# A nanobody against a RelE/ParE family toxin

The surface covered by this nanobody combines an exposed stretch of β-strand near the target's N terminus with a helical face, where hydrophobic side chains lie among arginines. The target is a Planctomycetota toxin of the RelE/ParE family, from a type II toxin-antitoxin system. All structures here were predicted, and every binding outcome was computed from those models rather than measured.

Target sequence: MSLPVVLGPRAQADLRDAFTWYEQQQAGLGRRCLADIGVTFRHIGLFPQGYQQVEGDVRAAPTHRFPYRVYYRLLANEVYVLGVLPDRTDPRHHQRRLARD

Starting nanobody: QVQLQESGGGLVQPGGSLRLSCAASGLLLIILGIGWFRQAPGKEREFVAMISGLVDTIDYADSVKGRFTISRDNGKNTVYLQMDSLKPEDTAVYYCAASNRIGGGNRRPENYYSWGQGTQVTVSS

This is the structural model for those sequences.
Amino acid sequence: MSLPVVLGPRAQADLRDAFTWYEQQQAGLGRRCLADIGVTFRHIGLFPQGYQQVEGDVRAAPTHRFPYRVYYRLLANEVYVLGVLPDRTDPRHHQRRLARD
Amino acid sequence: QVQLQESGGGLVQPGGSLRLSCAASGLLLIILGIGWFRQAPGKEREFVAMISGLVDTIDYADSVKGRFTISRDNGKNTVYLQMDSLKPEDTAVYYCAASNRIGGGNRRPENYYSWGQGTQVTVSS
Repeated sequence: MSLPVVLGPRAQADLRDAFTWYEQQQAGLGRRCLADIGVTFRHIGLFPQGYQQVEGDVRAAPTHRFPYRVYYRLLANEVYVLGVLPDRTDPRHHQRRLARD
Repeated sequence: QVQLQESGGGLVQPGGSLRLSCAASGLLLIILGIGWFRQAPGKEREFVAMISGLVDTIDYADSVKGRFTISRDNGKNTVYLQMDSLKPEDTAVYYCAASNRIGGGNRRPENYYSWGQGTQVTVSS
């Protein structure tokens, strides 16, 4: 039995930003991005303790096909999603890493 | 702040059809789930149908399966409830509601945080 996954206000805004960004690149790509993030939400609901704690009680789960991380807290009866942010290996972050080198 | 507005209610004969619309502002329905509930006079609000965000999981109350169809138009940010083979027992105020809980199975009204004002459906000869 999986825990319900509840989206906080920041997470909802992050998903809107991700959707809008990819839809501007190509029609339909934002929907595919949200579907990929949804798969990660389902995995978190099934295995809420299966991902590494990254600060305090906050855990992070990577998405599969798109370069995002899902930040969440495990509460007594639910998974609470705090945010969905670009991965450090996102092309937008990769450019910064190369400039450093 | 989510705002939901129902439309499409009215008076129809038994066996007739209506299409309800739930238009949203302040949210994207592709992200959040929408449920339809109904309330007849003197009765508790009951679950009718829902469509989840992200993955399009759909659920129907047993009393409407095969007669009602829920769908979403992401371009118009609108959810529809097509109601066919209407019966007098379907007479109620119909409400749409939004949930930030991901996945299916959200039949309880307390899992929904934003509600429309309702639209009356009356099935009578």

Numbering is sequential along each chain and follows no antibody scheme. In the starting model, the nanobody's CDR1 and CDR2 lay against the helical face, while CDR3 paired with the strand at target Val5 and Leu7. Each variant was made from, and compared with, the best design so far, called the reference.

## 1. Leucine 54 to valine

Leu54, in CDR2, rested against target Leu34, Gly38 and Phe41. With valine in its place, the predicted affinity rose, and this variant became the reference.

Val54 kept only the Phe41 contact, so the gain did not come from touching more of the target. A shorter, β-branched side chain may simply have fitted more comfortably against the helix.

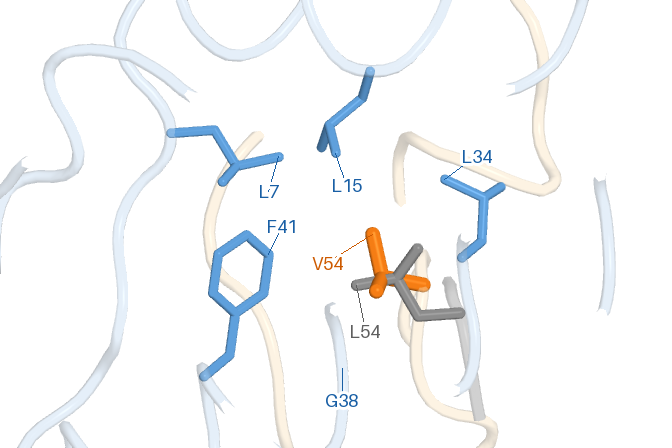
Leucine 54 to valine, with the old side chain in gray, the new one in orange, and target Leu7, Leu15, Leu34, Gly38 and Phe41 in blue. Dashes in these pictures mark polar contacts in a single prediction; a bond that most other predictions lack is treated as absent in the text.

## 2. Arginine 101 to histidine

Arg101, in CDR3, lay against target Pro4 and formed a salt bridge with target Glu78. According to the prediction, the histidine variant bound less well than the reference, and arginine stayed.

His101 touched target Val6 but made neither of the earlier contacts. Being shorter and mostly uncharged, histidine was probably a poor substitute for a side chain that could lie along the strand and reach a carboxylate.

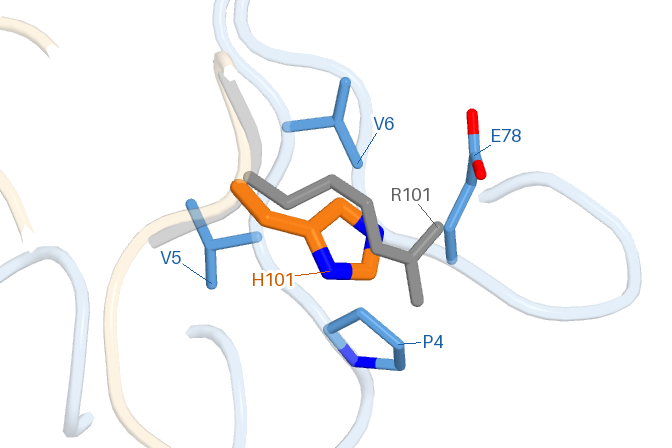
Arginine 101 to histidine, near target Pro4, Val5, Val6 and Glu78.

## 3. Glycine 103 to isoleucine

Gly103, further along CDR3, had no persistent contact with the target. Modelled binding after its mutation to isoleucine was better than that of the reference, and Ile103 was carried forward.

The new residue made a backbone hydrogen bond with target Val5 and set its side chain against Val5, Phe41 and Arg42. Isoleucine favors an extended backbone, so it plausibly lengthened the strand pairing while covering hydrophobic surface. The gain came even though the nanobody's Arg101 lost its salt bridge and its Ile102 left target Phe41.

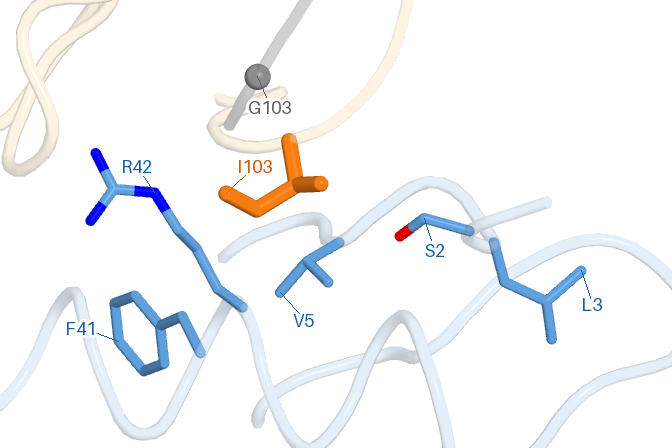
Glycine 103 to isoleucine, with target Ser2, Leu3, Val5, Phe41 and Arg42.

## 4. Leucine 27 to glutamine, leucine 28 to aspartate, arginine 101 to leucine

In CDR1, Leu27 had no regular partner and Leu28 leaned on target Arg16; in CDR3, Arg101 covered target Pro4 and Val6. As for this triple mutant, it was predicted to bind more loosely and was set aside.

Gln27 grazed target Gln12, Asp28 formed a salt bridge with Arg16, and Leu101 retained only Pro4. Nearby, the nanobody's Ile30 and Ile31 rearranged their contacts. The new ion pair may not have repaid the loss of hydrophobic side chains in CDR1, but no single mutation could be blamed.

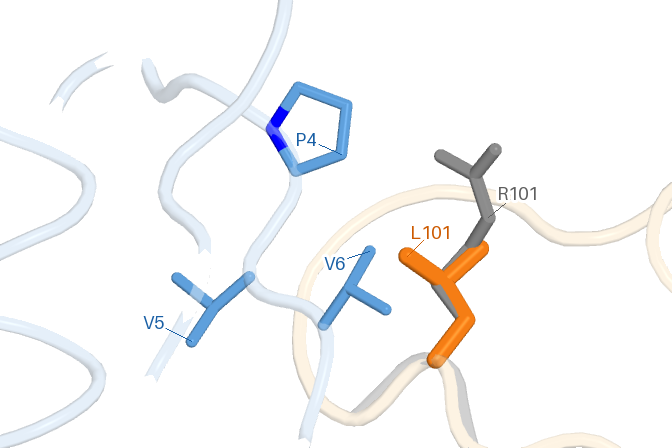
Arginine 101 to leucine, beside target Pro4, Val5 and Val6.

## 5. Leucine 32 to serine

Leu32, in CDR1, sat against target Gln12. The nanobody carrying serine here roughly matched the reference in predicted binding, and the reference was unchanged.

Ser32 only brushed Gln12, while neighboring Ile31 picked up target Leu34. The leucine's contact with a polar side chain apparently contributed little.

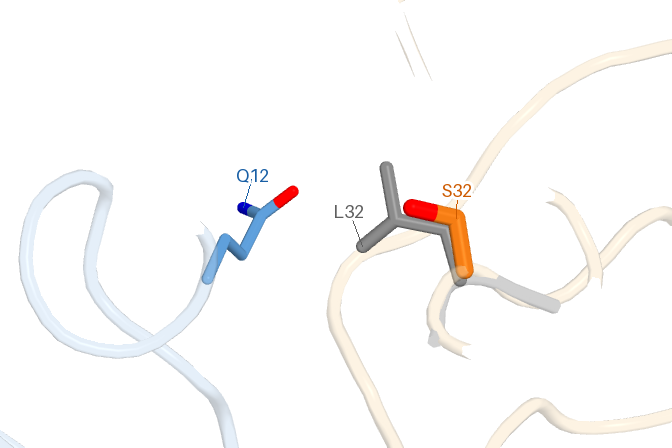
Leucine 32 to serine, next to target Gln12.

## 6. Leucine 32 to arginine

The same leucine, whose only partner was target Gln12, was next changed to arginine. The computed affinity fell, so leucine remained.

Arg32 hydrogen-bonded to Gln12, and the contacts alone did not explain the decline. A long, positively charged side chain may have been unwelcome near a helix that already carries target Arg16.

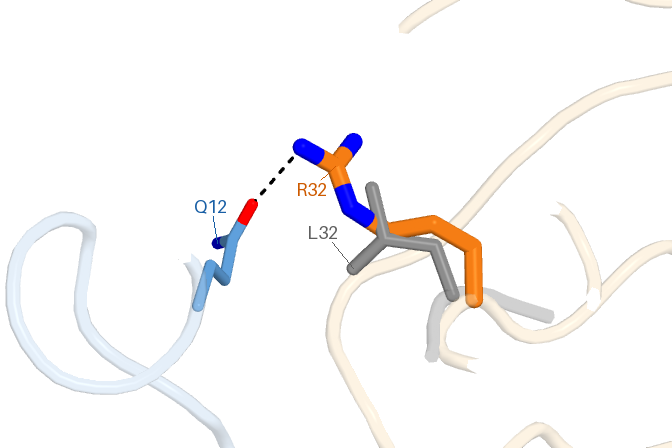
Leucine 32 to arginine, with target Gln12.

## 7. Tyrosine 113 to glycine

Tyr113, late in CDR3, made only glancing contact with target Gln12. The prediction had the glycine variant binding about as well as the reference, and it was not adopted.

Gly113 had no lasting contact with the target. That a whole aromatic ring could go with so little effect suggested that this position was peripheral.

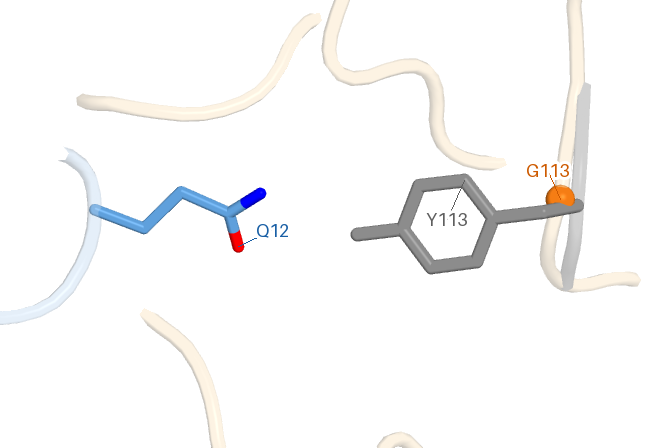
Tyrosine 113 to glycine, near target Gln12.

## 8. Leucine 32 to aspartate

This mutation put a negative charge where Leu32 met target Gln12. Predicted binding was on par with that of the reference, which again stayed in place.

Asp32 hydrogen-bonded to Gln12, as arginine had. Neither bond brought a gain, perhaps because water satisfies an exposed glutamine just as well. The difference between the two variants more likely reflected size or charge.

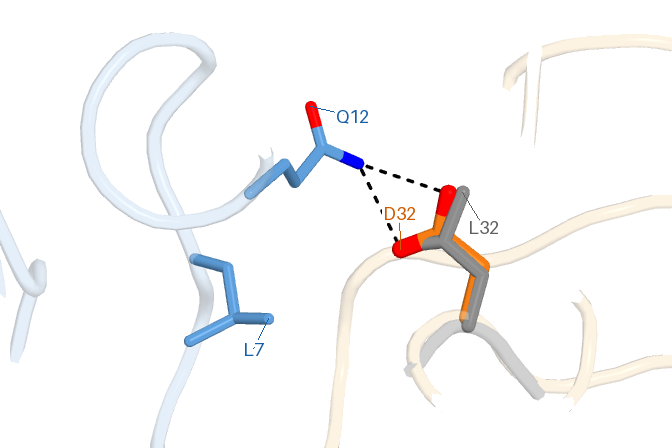
Leucine 32 to aspartate, with target Leu7 and Gln12.

## 9. Isoleucine 31 to methionine, leucine 32 to serine, valine 55 to tryptophan

Ile31 contacted target Leu15 and Arg16, and Leu32 contacted Gln12. Val55, in CDR2, lay over target Gly38 and Arg42, with its backbone hydrogen-bonded to that arginine. With all three replaced, the nanobody was expected to bind far more loosely, and the variant was dropped.

Met31 shifted to target Gln12, Leu15 and Leu34, Ser32 lost touch, and Trp55 kept its neighbors but not the hydrogen bond. The nanobody's Ile30 also left target Phe19 and Leu34, and its Val54 left Phe41. Since serine 32 alone had been neutral, suspicion fell on methionine, tryptophan or both, which may have pushed the loops out of position.

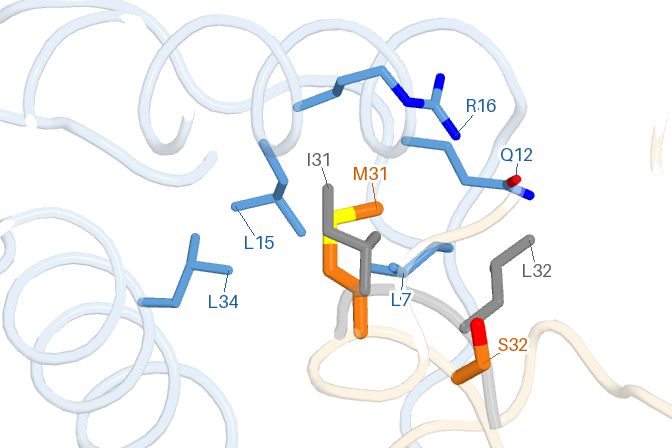
Isoleucine 31 to methionine and leucine 32 to serine, among target Leu7, Gln12, Leu15, Arg16 and Leu34.

## 10. Leucine 28 to alanine, leucine 32 to glycine, arginine 101 to serine

These three side chains had covered, respectively, target Arg16, Gln12, and Pro4 with Val6. The nanobody with all three shortened fell far below the reference in modelled binding and was not kept.

Ala28 and Gly32 no longer engaged the target, and Ser101 merely skimmed target Val5 and Val6. The nanobody's Leu27 moved onto target Arg16 and Phe19, evidently without making up the difference. Stripping surface from two loops at once was the likely cost, though the individual shares were unknown.

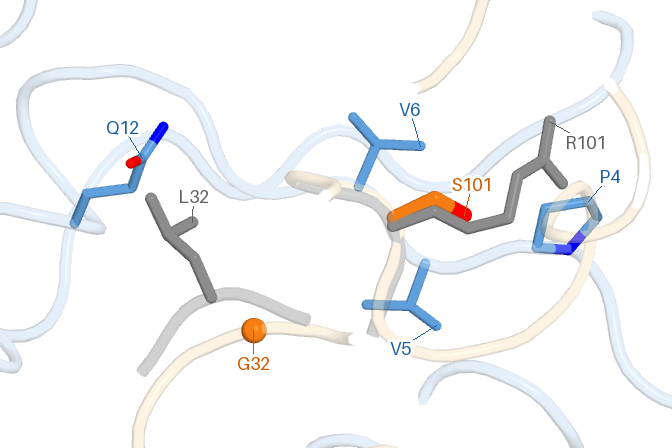
Arginine 101 to serine and leucine 32 to glycine, with target Pro4, Val5, Val6 and Gln12.

## 11. Asparagine 100 to leucine

Asn100, in CDR3, lay against target Leu7 and hydrogen-bonded to its backbone through both main chain and side chain. On mutation to leucine, the predicted affinity dropped steeply, and asparagine was retained.

Leu100 preserved the main-chain bond and touched target Gln12, while the nanobody's Leu32 lost that partner. Leucine is close to asparagine in size but cannot hydrogen-bond through its side chain. The amide therefore appeared to be an important anchor on the strand edge.

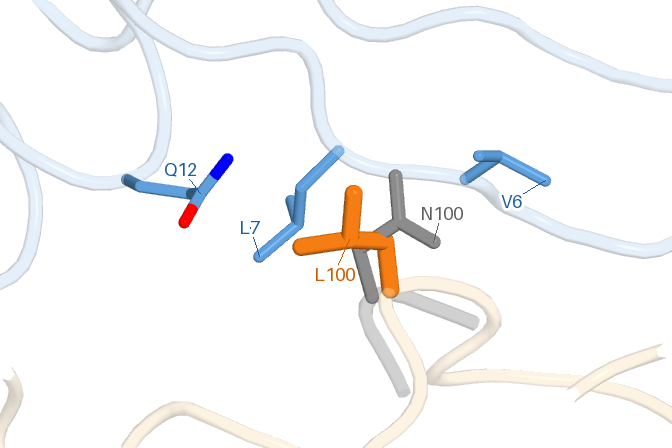
Asparagine 100 to leucine, beside target Val6, Leu7 and Gln12.

## 12. Isoleucine 30 to aspartate, asparagine 100 to aspartate, tyrosine 113 to phenylalanine

Ile30, in CDR1, nestled among target Phe19, Arg31 and Leu34; Asn100 held target Leu7, and Tyr113 grazed Gln12. According to the prediction, this variant bound worse than the reference, which was kept.

Asp30 traded its hydrophobic contacts for a salt bridge with target Arg31. Asp100 touched target Val6 and kept the main-chain bond to Leu7 but lost the side-chain one, as expected if that bond needs the amide as a donor. Phe113 made no consistent contact. Because position 113 had tolerated even glycine, the aspartates were the likelier causes.

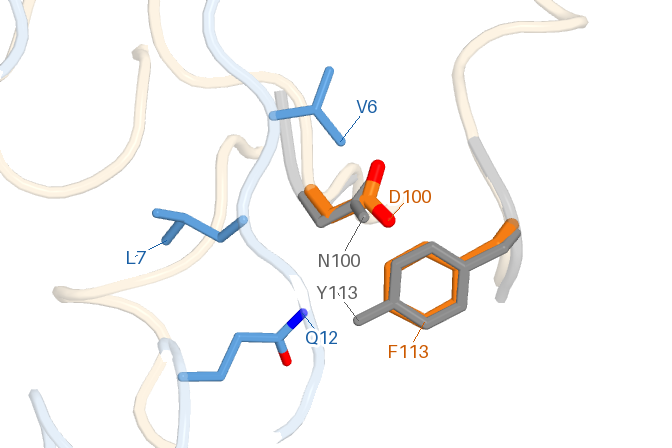
Asparagine 100 to aspartate and tyrosine 113 to phenylalanine, with target Val6, Leu7 and Gln12.

## 13. Leucine 28 to serine, leucine 32 to phenylalanine, glycine 104 to isoleucine

Leu28 and Leu32 met target Arg16 and Gln12, respectively, and Gly104, in CDR3, lightly touched target Pro4. Computed binding after these mutations was much poorer than that of the reference, and they were discarded.

Ser28 scarcely reached Arg16, Phe32 stayed on Gln12, and Ile104 found no partner. The nanobody's Ile103 also lost its backbone bond to target Val5. The loop may have needed glycine's flexibility at 104, although the CDR1 changes could equally have contributed.

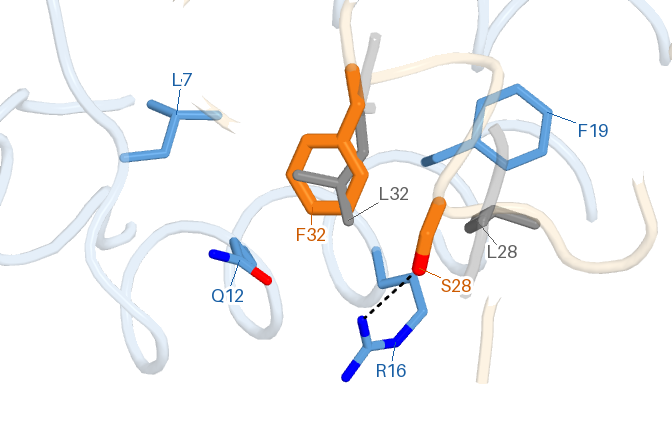
Leucine 32 to phenylalanine and leucine 28 to serine, with target Leu7, Gln12, Arg16 and Phe19.

## 14. Leucine 29 to isoleucine, glycine 33 to threonine, asparagine 106 to leucine

Leu29 and Gly33 in CDR1, and Asn106 in CDR3, all lacked persistent contact with the target. With these three changed, the nanobody was predicted to bind more tightly, and the variant became the reference.

The new residues did not engage the target either. Elsewhere, the nanobody's Arg101 regained its salt bridge with target Glu78, and its Ile102 settled against target Val5 and Phe41. Some nonpolar contacts disappeared: Leu32 with target Gln12, Asn100 with Leu7, and Arg101 with Pro4. The benefit was presumably indirect, through loop shape, and could not be assigned to one mutation.

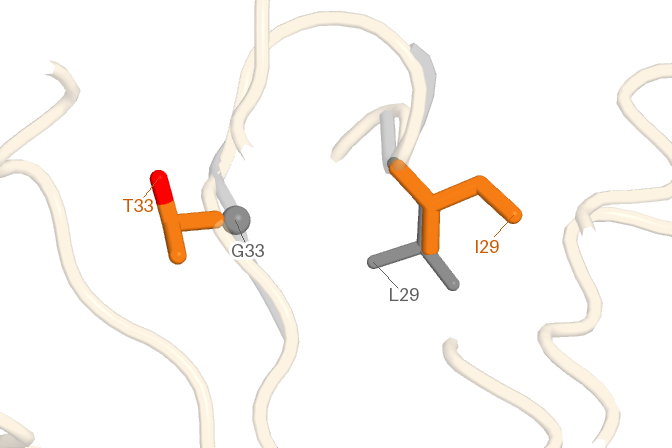
Leucine 29 to isoleucine and glycine 33 to threonine, with no target residue close enough to be drawn.

## 15. Leucine 28 to tyrosine, valine 54 to leucine, isoleucine 103 to tyrosine

Leu28 lay against target Arg16 and Phe19, and Val54 against Phe41. Ile103 touched target Val5 and Arg42 and was backbone-bonded to Val5. The nanobody carrying the three larger residues did far worse than the reference in predicted binding and was rejected.

Tyr28 kept the same partners, and Leu54 added target Leu15 and Leu34. Tyr103 kept its side-chain contacts but lost the backbone bond, and the nanobody's Val55 let go of target Arg42 entirely. Leucine 54 had already compared poorly with valine, and the combined bulk may have crowded the region around target Phe41 and Arg42.

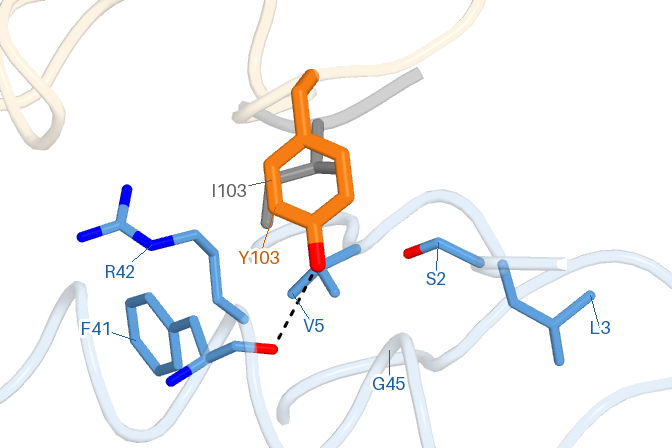
Isoleucine 103 to tyrosine, with target Ser2, Leu3, Val5, Phe41, Arg42 and Gly45.

## 16. Isoleucine 30 to valine

Ile30 contacted target Phe19, Arg31 and Leu34. When it was trimmed to valine, the predicted affinity held about steady, and the reference kept isoleucine.

Val30 lost Arg31 but retained Phe19 and Leu34, while the nanobody's Ile103 gained target Phe41. The two hydrophobic partners therefore seemed to matter more at position 30 than the arginine did.

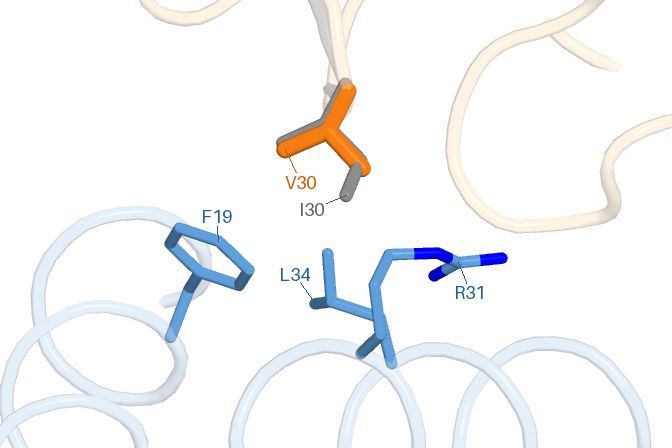
Isoleucine 30 to valine, among target Phe19, Arg31 and Leu34.

## The final design

The best design was variant 14, which differed from the start by Ile29, Thr33, Val54, Ile103 and Leu106. It was predicted to bind far better than the starting nanobody, with a confidently modelled interface.

Final nanobody: QVQLQESGGGLVQPGGSLRLSCAASGLLIIILTIGWFRQAPGKEREFVAMISGVVDTIDYADSVKGRFTISRDNGKNTVYLQMDSLKPEDTAVYYCAASNRIIGGLRRPENYYSWGQGTQVTVSS

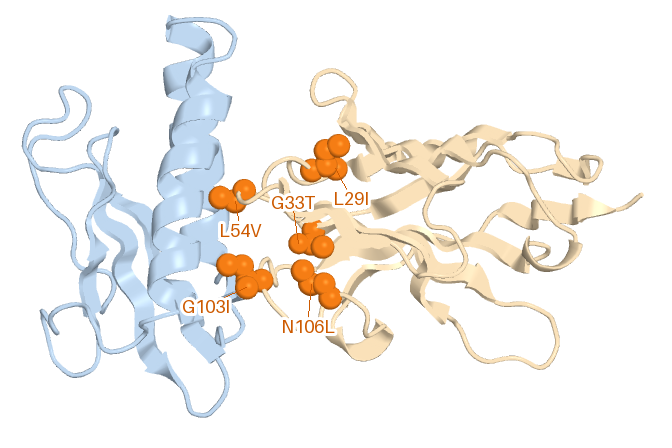
The whole final complex, with the target in pale blue, the nanobody in pale orange, and side chains that differ from the start as orange spheres.

## What this target wants

The predictions favored a CDR3 that paired with the target's strand. Asparagine at 100 bonded to the backbone of target Leu7, and isoleucines at 102 and 103 bonded to Val5 while covering the surface toward Phe41 and Arg42. Arginine was preferred at 101, although its salt bridge to target Glu78 came and went.

On the helical face, the models favored moderately sized aliphatic residues: leucine at 28, isoleucine or valine at 30 and isoleucine at 31, against target Leu15, Arg16, Phe19 and Leu34. Valines at 54 and 55 lay over target Gly38, Phe41 and Arg42. Positions 32 and 113 were more forgiving, apart from arginine at 32, and residues outside the interface were worth varying.

The clearest thing to avoid was losing the amide at 100. Combinations that shrank Leu28, put aromatics at 55 or 103, or swapped CDR1 hydrophobes for salt bridges were also disfavored, though those mutations were never tested alone. Extra polar contacts did not by themselves improve predicted binding, and designs fared best with the strand pairing and the hydrophobic contacts both intact.